The target was a Rap1a immunity protein domain-containing protein from an unclassified Synechococcus, or possibly one domain of it.

Target sequence: MRNQSIKTLALLGGLLLATTTAKAENPYDPNSYWFGFTAGAGATLCQSVKAGIISKANGVSVFDGIRESFETDPKITEFKDDFLVAFQILKKSPDCNGVIE

The site combined helical surface with neighbouring loops, and the binder was an antibody Fv.

Starting design: VH: DVQLQESGPSLVKPSQTLSLTCSVTGDSVSSQAWSWIRKFPGNRLEYMGYVSLLDITVYNPSLKSRISITRDTSKNQYYLDLNSVTTEDTATYYCANFEGDYWGQGTLVTVSA VL: DIVLTQSPATLSVTPGNSVSLSCRASQSVRSNLHWYQQKSHESPRLLIKYASTLESGIPSRFSGSGSGTDFTLSINSVETEDFGMYFCQQAFEDPHTFGGGTKLEIK

Here is the predicted structure of the unmutated complex.
Amino acid sequence: MRNQSIKTLALLGGLLLATTTAKAENPYDPNSYWFGFTAGAGATLCQSVKAGIISKANGVSVFDGIRESFETDPKITEFKDDFLVAFQILKKSPDCNGVIE
Amino acid sequence: DVQLQESGPSLVKPSQTLSLTCSVTGDSVSSQAWSWIRKFPGNRLEYMGYVSLLDITVYNPSLKSRISITRDTSKNQYYLDLNSVTTEDTATYYCANFEGDYWGQGTLVTVSA
Amino acid sequence: DIVLTQSPATLSVTPGNSVSLSCRASQSVRSNLHWYQQKSHESPRLLIKYASTLESGIPSRFSGSGSGTDFTLSINSVETEDFGMYFCQQAFEDPHTFGGGTKLEIK
Repeated sequence: MRNQSIKTLALLGGLLLATTTAKAENPYDPNSYWFGFTAGAGATLCQSVKAGIISKANGVSVFDGIRESFETDPKITEFKDDFLVAFQILKKSPDCNGVIE
Repeated sequence: DVQLQESGPSLVKPSQTLSLTCSVTGDSVSSQAWSWIRKFPGNRLEYMGYVSLLDITVYNPSLKSRISITRDTSKNQYYLDLNSVTTEDTATYYCANFEGDYWGQGTLVTVSA
Repeated sequence: DIVLTQSPATLSVTPGNSVSLSCRASQSVRSNLHWYQQKSHESPRLLIKYASTLESGIPSRFSGSGSGTDFTLSINSVETEDFGMYFCQQAFEDPHTFGGGTKLEIK
């Protein structure tokens, strides 16, 4: 395993932690933030699958992991409604066919 | 409209490399992912693999290290190379886009001594 | 590899009657199941994508249903132009795989 892989995983974990721990100093509306995160991550997954970069099975697994975080992570579960709004938008996108249903 | 056309030899000897070209018109070869599929005698279809927009390739493990799919954006073509062929590689070979809505007409390749 | 099992292998039908073709996957592909038609000496033609979405230009007598592991292609009022081979394909997991096909022939 190379240093870049470890730094990438720490950066992703740090990003989630930074966004949740920085909200008191952060001018962002937390509801808009988690809506935007879900919509952006979902759209990126769908485009990556469409481009043949990742399989549909892997895109589904990644999005299911995001869903599970909003169901089980006490730092963000209060924003599950923001996830659900983004999810409904993603379901309507033809690019997400077979990935986000 | 997008059109695909296979070209290459119709007869290849065992142990040689089968090399096919797919010429794409009506779209850029760089705008989507592209596939090779073959149909054996007896109507069995096999998905051989594809090349993605970022030149990432995914191959059917049944073909292991024998297969290579590449592309050339300057010629608007993508290619199949299948090494060390045997008579079991006799099939009709199709190029198709990744989503499967555009197909070439197919080219029969016979592997025979 | 995900195995797709199509049944029946051959289906004989009188034009005007309706038919259903089955495709079963060895594990869930969710909605990622596509149907192709292939007539003699022609390339495969995409009919149905994502289990139930009719491809542009395909007659409305074709329809698809199912999810997970069990899928059905239905042809309402078969026409003489419909005879040929029908294949299901999953593109959910690599390698993509095809079913063994169903031959639709005149009774």

Binder residues carry H: for the heavy chain or L: for the light chain, numbered sequentially along each; unprefixed residues belong to the target. All structures and binding outcomes here were computed, not measured.

At the start, the heavy chain met Ala51, Gly52 and Ile53, mostly through CDR-H2. The light chain covered Lys56, Ala57, Val60 and Asp64, along with the loop residues Asn97, Gly98 and Glu101.

## Variant 1: L:Phe92Trp

After L:Phe92Trp, predicted binding was sharply reduced. The CDR-L3 phenylalanine had rested against Lys56, Ala57 and Val60, with a backbone-to-backbone hydrogen bond to Ala57. With tryptophan, the binder could not be placed reliably, perhaps because the larger ring did not fit this helical surface. The starting sequence remained the working design.

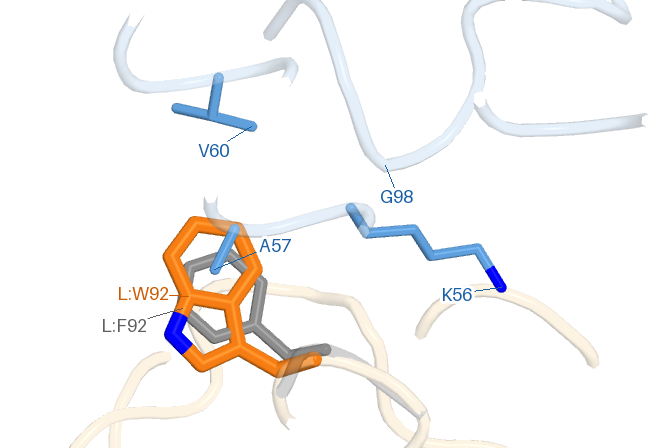
L:Phe92Trp beside Lys56, Ala57, Val60 and Gly98, with the old side chain gray, the new one orange and target residues blue. In every panel, a dashed line is a polar contact in that particular model; a bond that most other predictions lack is treated as absent in the text.

## Variant 2: L:Asn32Trp

With L:Asn32Trp included, the binder was expected to fall far short of the working design. The CDR-L1 asparagine had sat against Lys56 and Gly98 and hydrogen-bonded to the Gly98 backbone. No dependable complex emerged after the swap, which was dropped. A bulky indole probably could not stand in for the compact amide.

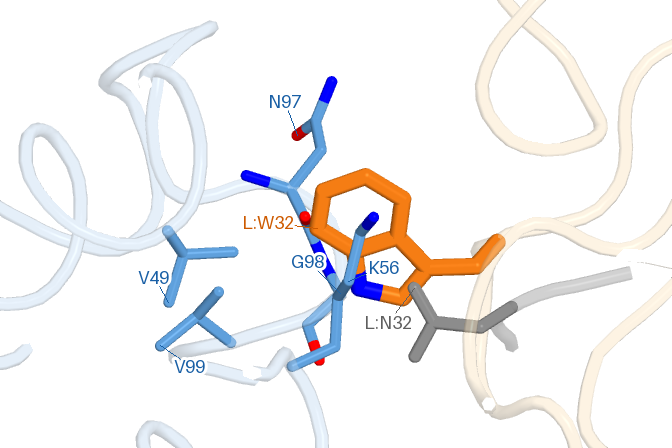
L:Asn32Trp among target residues including Lys56, Asn97 and Gly98.

## Variant 3: H:Leu53Trp + H:Phe98Trp

Against the working design, H:Leu53Trp + H:Phe98Trp was computed to be much worse. H:Leu53 in CDR-H2 had contacted Ala51 and shared a backbone hydrogen bond with it, while H:Phe98 in CDR-H3 had lain against Gly52. The variant's placement was uncertain. Crowding was plausible, but neither swap could be blamed alone, and both were discarded.

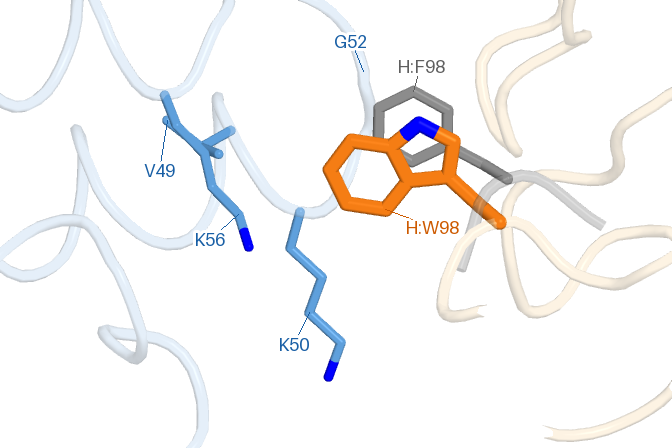
H:Phe98Trp near Val49, Lys50, Gly52 and Lys56.

## Variant 4: L:Asp94Gln

The L:Asp94Gln variant's predicted affinity stayed about level with the working design. Both side chains at this CDR-L3 position only grazed Ser55, so the negative charge apparently contributed little there. The aspartate was retained.

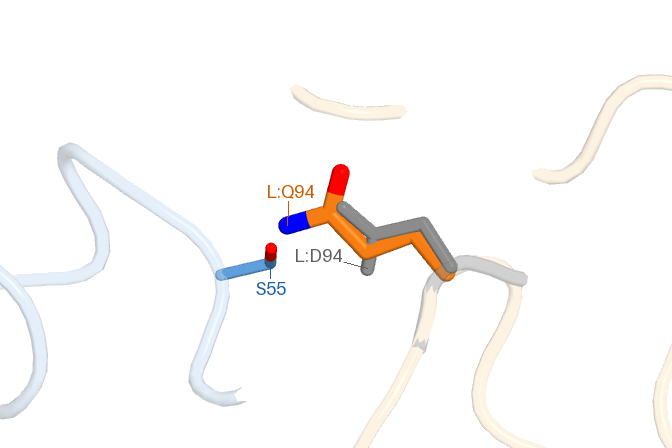
L:Asp94Gln next to Ser55.

## Variant 5: L:Arg30Gly

Put simply, L:Arg30Gly made the modelled binder stick more tightly. The CDR-L1 arginine had touched Val60 and formed a salt bridge with Asp64, whereas glycine made no lasting contact, so the contacts did not explain the gain. Exposed salt bridges often yield little once desolvation and side-chain ordering are paid for, and glycine may have let the loop relax. This became the working design.

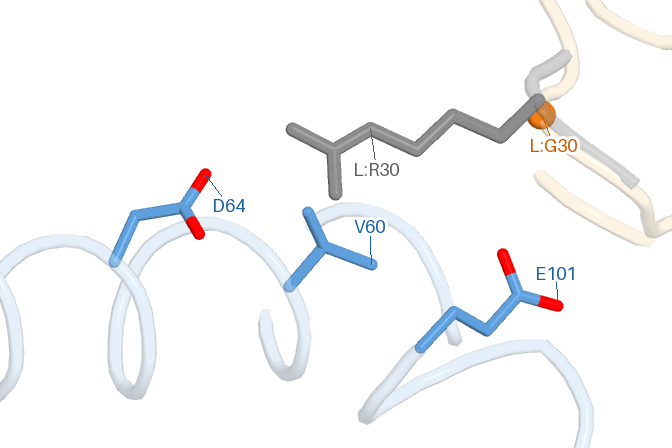
L:Arg30Gly with Val60, Asp64 and Glu101.

## Variant 6: H:Ser52His + L:Asn32Asp

When H:Ser52His + L:Asn32Asp was introduced, predicted binding declined steeply. H:Ser52 in CDR-H2 had nestled against Gly52, and L:Asn32 had by now been hydrogen-bonding to Lys56 as well as the Gly98 backbone. The variant gave no trustworthy arrangement and was set aside. Histidine may have been too large, or aspartate may have lacked a needed hydrogen-bond donor; the effects were not separated.

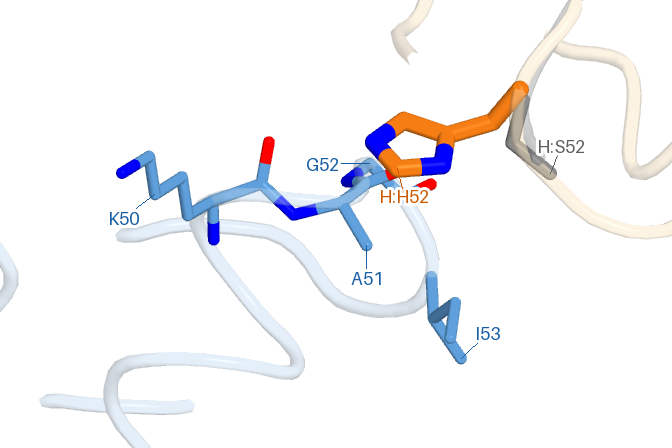
H:Ser52His near Lys50, Ala51, Gly52 and Ile53, with the variant laid onto the earlier design's pose.

## Variant 7: H:Ile56Asp

Computed binding after H:Ile56Asp was greatly reduced. The CDR-H2 isoleucine had only brushed Ile53. Aspartate contacted Ser55 and hydrogen-bonded to it, to its backbone and to Asn58, but the binder sat in a different pose. The new bonds apparently did not compensate for leaving the earlier arrangement, and the swap was rejected.

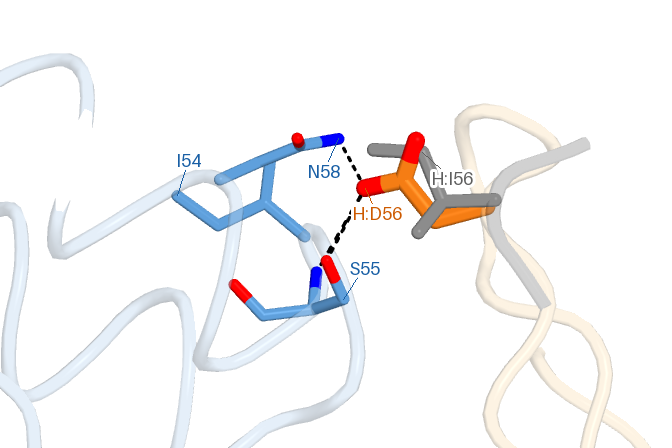
H:Ile56Asp near Ile54, Ser55 and Asn58, with the old binder laid onto the new pose.

## Variant 8: H:Phe98Leu + L:Ala91Asp

Carrying H:Phe98Leu + L:Ala91Asp, the binder was predicted to outbind the working design by a wide margin. In CDR-L3, alanine had scarcely reached Lys56, whereas aspartate lay against it and formed a salt bridge. In CDR-H3, leucine traded the ring's contact with Gly52 for faint touches on Lys50 and Gly52. Pairing the lysine's positive charge was an attractive explanation, although the smaller leucine might also have eased the fit. Both swaps were carried forward.

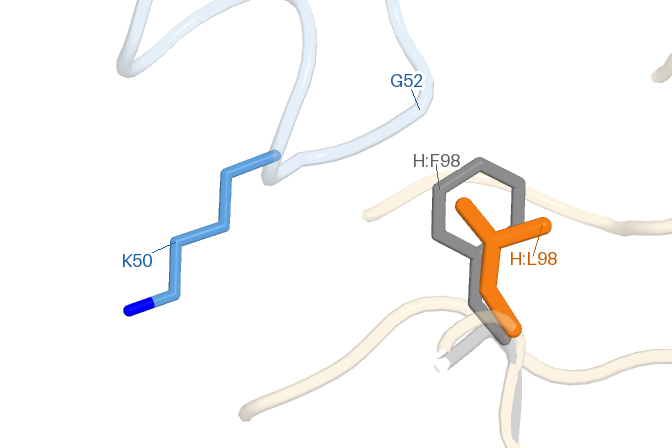
H:Phe98Leu near Lys50 and Gly52, with the old binder laid onto the new pose.

## Variant 9: L:Tyr50Phe

Compared with the new working design, L:Tyr50Phe was roughly equivalent in predicted binding. Either ring at this CDR-L2 position covered Asn97 and Gly98, suggesting that the hydroxyl was dispensable. Elsewhere, H:Glu99 gained contact with Lys50 without evident benefit. Tyrosine stayed.

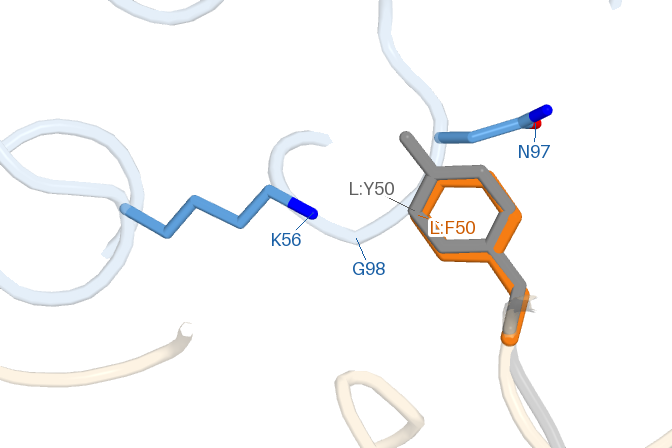
L:Tyr50Phe beside Lys56, Asn97 and Gly98.

## Variant 10: L:Tyr50Gln

The L:Tyr50Gln variant's expected affinity remained close to that of the working design. Glutamine kept the contact with Asn97, lost the one with Gly98 and added a hydrogen bond to Lys56. The polar gain may have offset the lost ring surface. The swap was not adopted.

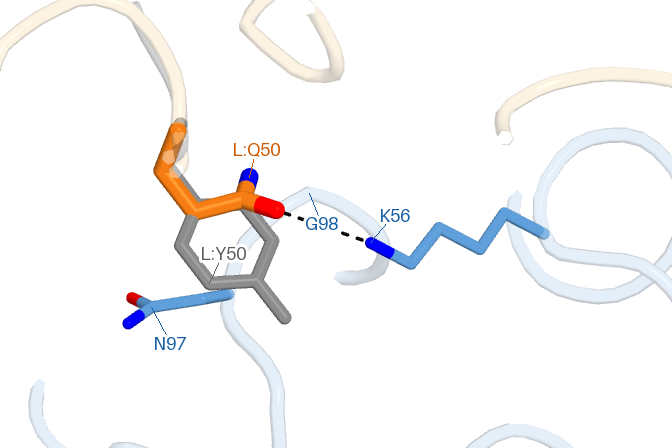
L:Tyr50Gln beside Lys56, Asn97 and Gly98.

## Variant 11: H:Ala33Val + H:Ser52Tyr

In short, H:Ala33Val + H:Ser52Tyr made the predicted grip far weaker. H:Ala33 in CDR-H1 had just skimmed Ala51, and H:Ser52 had fitted against Gly52. With both enlarged, no convincing bound structure appeared. Glycine lets a partner approach closely, so there may have been little spare room, though either swap could have been responsible. Neither was kept.

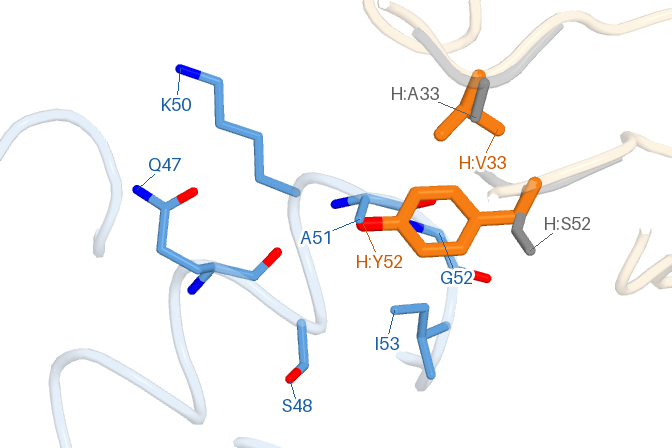
H:Ala33Val + H:Ser52Tyr near target residues including Ala51, Gly52 and Ile53, with the variant laid onto the earlier design's pose.

## Variant 12: H:Leu53Val + L:Asp91Gly

When H:Leu53Val + L:Asp91Gly was introduced, modelled binding declined. Valine preserved leucine's contact and backbone hydrogen bond with Ala51. Glycine, however, lost the salt bridge and nearly all contact with Lys56, making the missing charge pair the likelier cause. The working design stood.

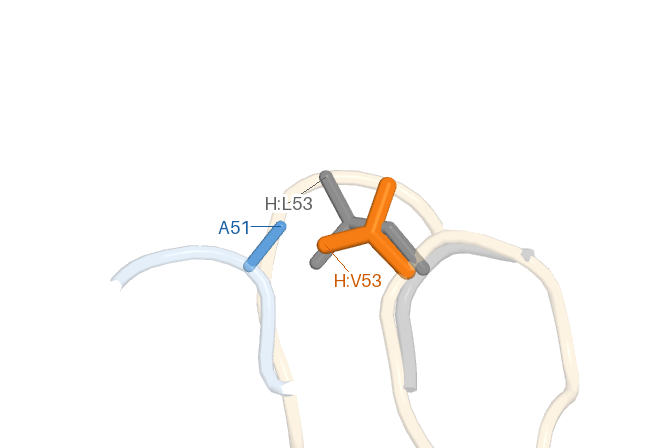
H:Leu53Val next to Ala51.

## Variant 13: L:Phe92Tyr

After L:Phe92Tyr, predicted binding was essentially unchanged. Tyrosine reproduced the contacts with Lys56, Ala57 and Val60 and the backbone hydrogen bond, although neighbouring L:Asp91 lost its close packing against Lys56. The position seemed to accept a six-membered ring with or without a hydroxyl, in contrast to tryptophan's fused rings. Phenylalanine was retained.

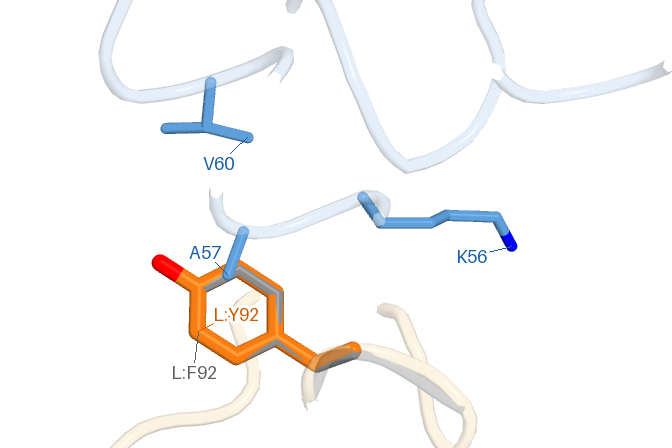
L:Phe92Tyr with Lys56, Ala57 and Val60.

## Variant 14: H:Ile56Thr

With H:Ile56Thr in place, the binder was expected to outbind the working design. A marginal contact with Ile53 gave way to an equally marginal one with Gly52, while nearby H:Ser52 gained contact with Ile53. The benefit may therefore have been indirect: threonine, smaller than isoleucine but still branched and, unlike aspartate, neutral, perhaps let CDR-H2 settle closer. The swap joined the working design.

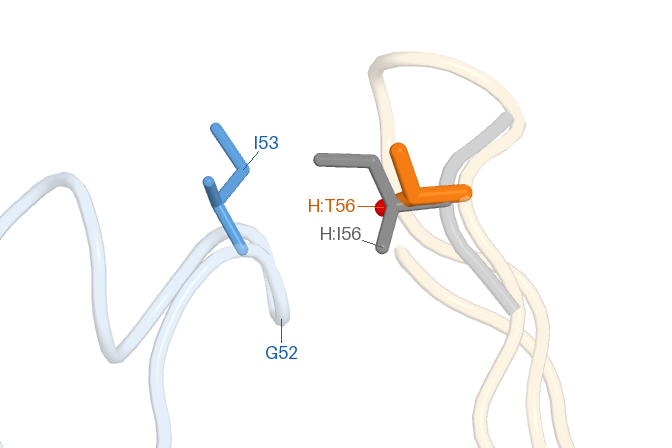
H:Ile56Thr near Gly52 and Ile53.

## Variant 15: L:Tyr50Gln

Set against the updated working design, L:Tyr50Gln was again computed to be about equivalent. This time tyrosine already hydrogen-bonded to Lys56. Glutamine kept that bond and the Asn97 contact but gave up Gly98, suggesting that this contact simply counted for little. Tyrosine remained.

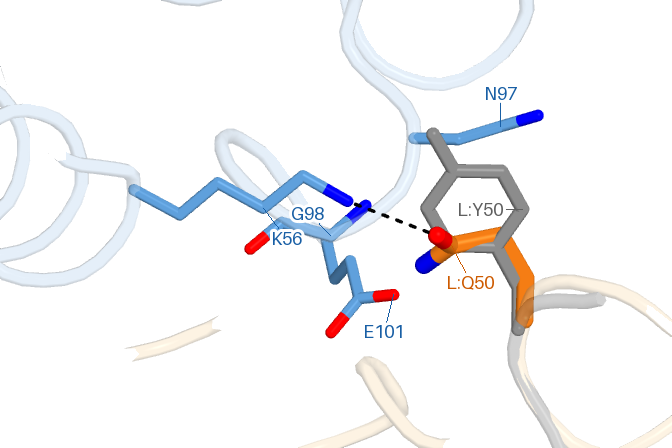
L:Tyr50Gln with Lys56, Asn97, Gly98 and Glu101.

## Variant 16: H:Leu53Val

The H:Leu53Val variant's predicted affinity stayed roughly level with the working design. Both residues touched Ala51 and made the same backbone hydrogen bond, which does not directly involve the side chain. This strengthened the inference that L:Asp91Gly had caused the decline in variant 12. Leucine was kept.

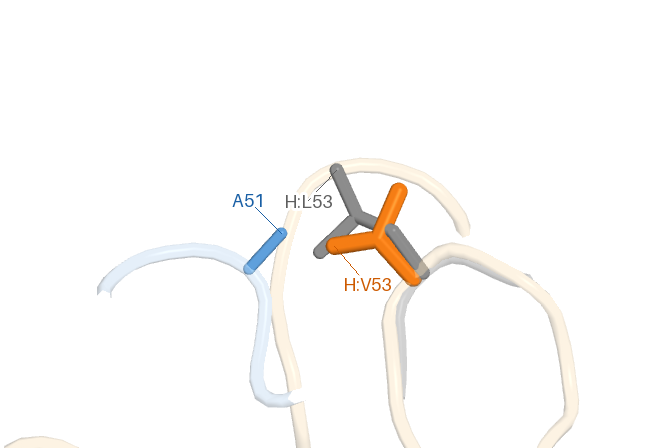
H:Leu53Val beside Ala51.

## Variant 17: H:Ser52Gln + H:Glu99Asp

Put plainly, H:Ser52Gln + H:Glu99Asp made the modelled binder hold on much less tightly. Glutamine still touched Gly52 and added hydrogen bonds to the Gly52 and Ile53 backbones, but lost serine's packing against Ile53. Around it, H:Tyr50 lost its contact with Gly52, H:Leu53 its hydrogen bond to Ala51, and H:Leu54 its contact with Ile53. In CDR-H3, the shorter aspartate gave up glutamate's faint touch on Lys50. Glutamine may have pried CDR-H2 away, although its effect was not isolated. Both swaps were dropped.

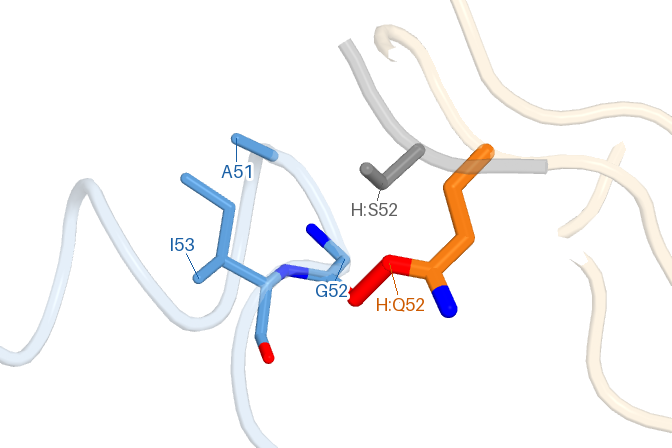
H:Ser52Gln near Ala51, Gly52 and Ile53.

## The resulting design

The best design overall was variant 14, which carried H:Ile56Thr + H:Phe98Leu + L:Arg30Gly + L:Ala91Asp. It was predicted to bind far better than the start, and its interface was modelled with confidence.

Final design: VH: DVQLQESGPSLVKPSQTLSLTCSVTGDSVSSQAWSWIRKFPGNRLEYMGYVSLLDTTVYNPSLKSRISITRDTSKNQYYLDLNSVTTEDTATYYCANLEGDYWGQGTLVTVSA VL: DIVLTQSPATLSVTPGNSVSLSCRASQSVGSNLHWYQQKSHESPRLLIKYASTLESGIPSRFSGSGSGTDFTLSINSVETEDFGMYFCQQDFEDPHTFGGGTKLEIK

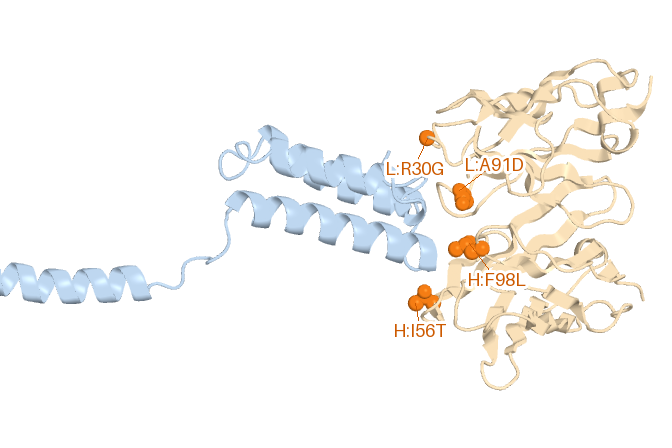
The whole final complex, with the target pale blue, the binder pale orange and side chains that differ from the start as orange spheres.

## What the target wanted

On the light chain, the predictions favored surrounding Lys56 with a negatively charged L:Asp91, a compact amide at L:Asn32 that also bonded to the Gly98 backbone, and phenylalanine or tyrosine at L:92 extending over Ala57 and Val60. L:50 was more forgiving, accepting tyrosine, phenylalanine or glutamine. At L:30, glycine was preferred to arginine despite the lost salt bridge.

On the heavy chain, they favored keeping CDR-H2 close to Ala51, Gly52 and Ile53, with a small serine at H:52, leucine or valine at H:53 preserving the backbone hydrogen bond, and neutral threonine at H:56. Leucine at H:98 was favored together with L:Asp91 but never tested alone. H:Tyr50, H:Leu54 and L:Ser31 also made contacts but were never varied.

The predictions argued against tryptophan at L:32 or L:92 and aspartate at H:56. On the evidence of paired swaps only, they also discouraged larger side chains at H:52 and tryptophans at H:53 and H:98 together. New hydrogen bonds did not pay when they came with a changed pose or the loss of neighbouring contacts.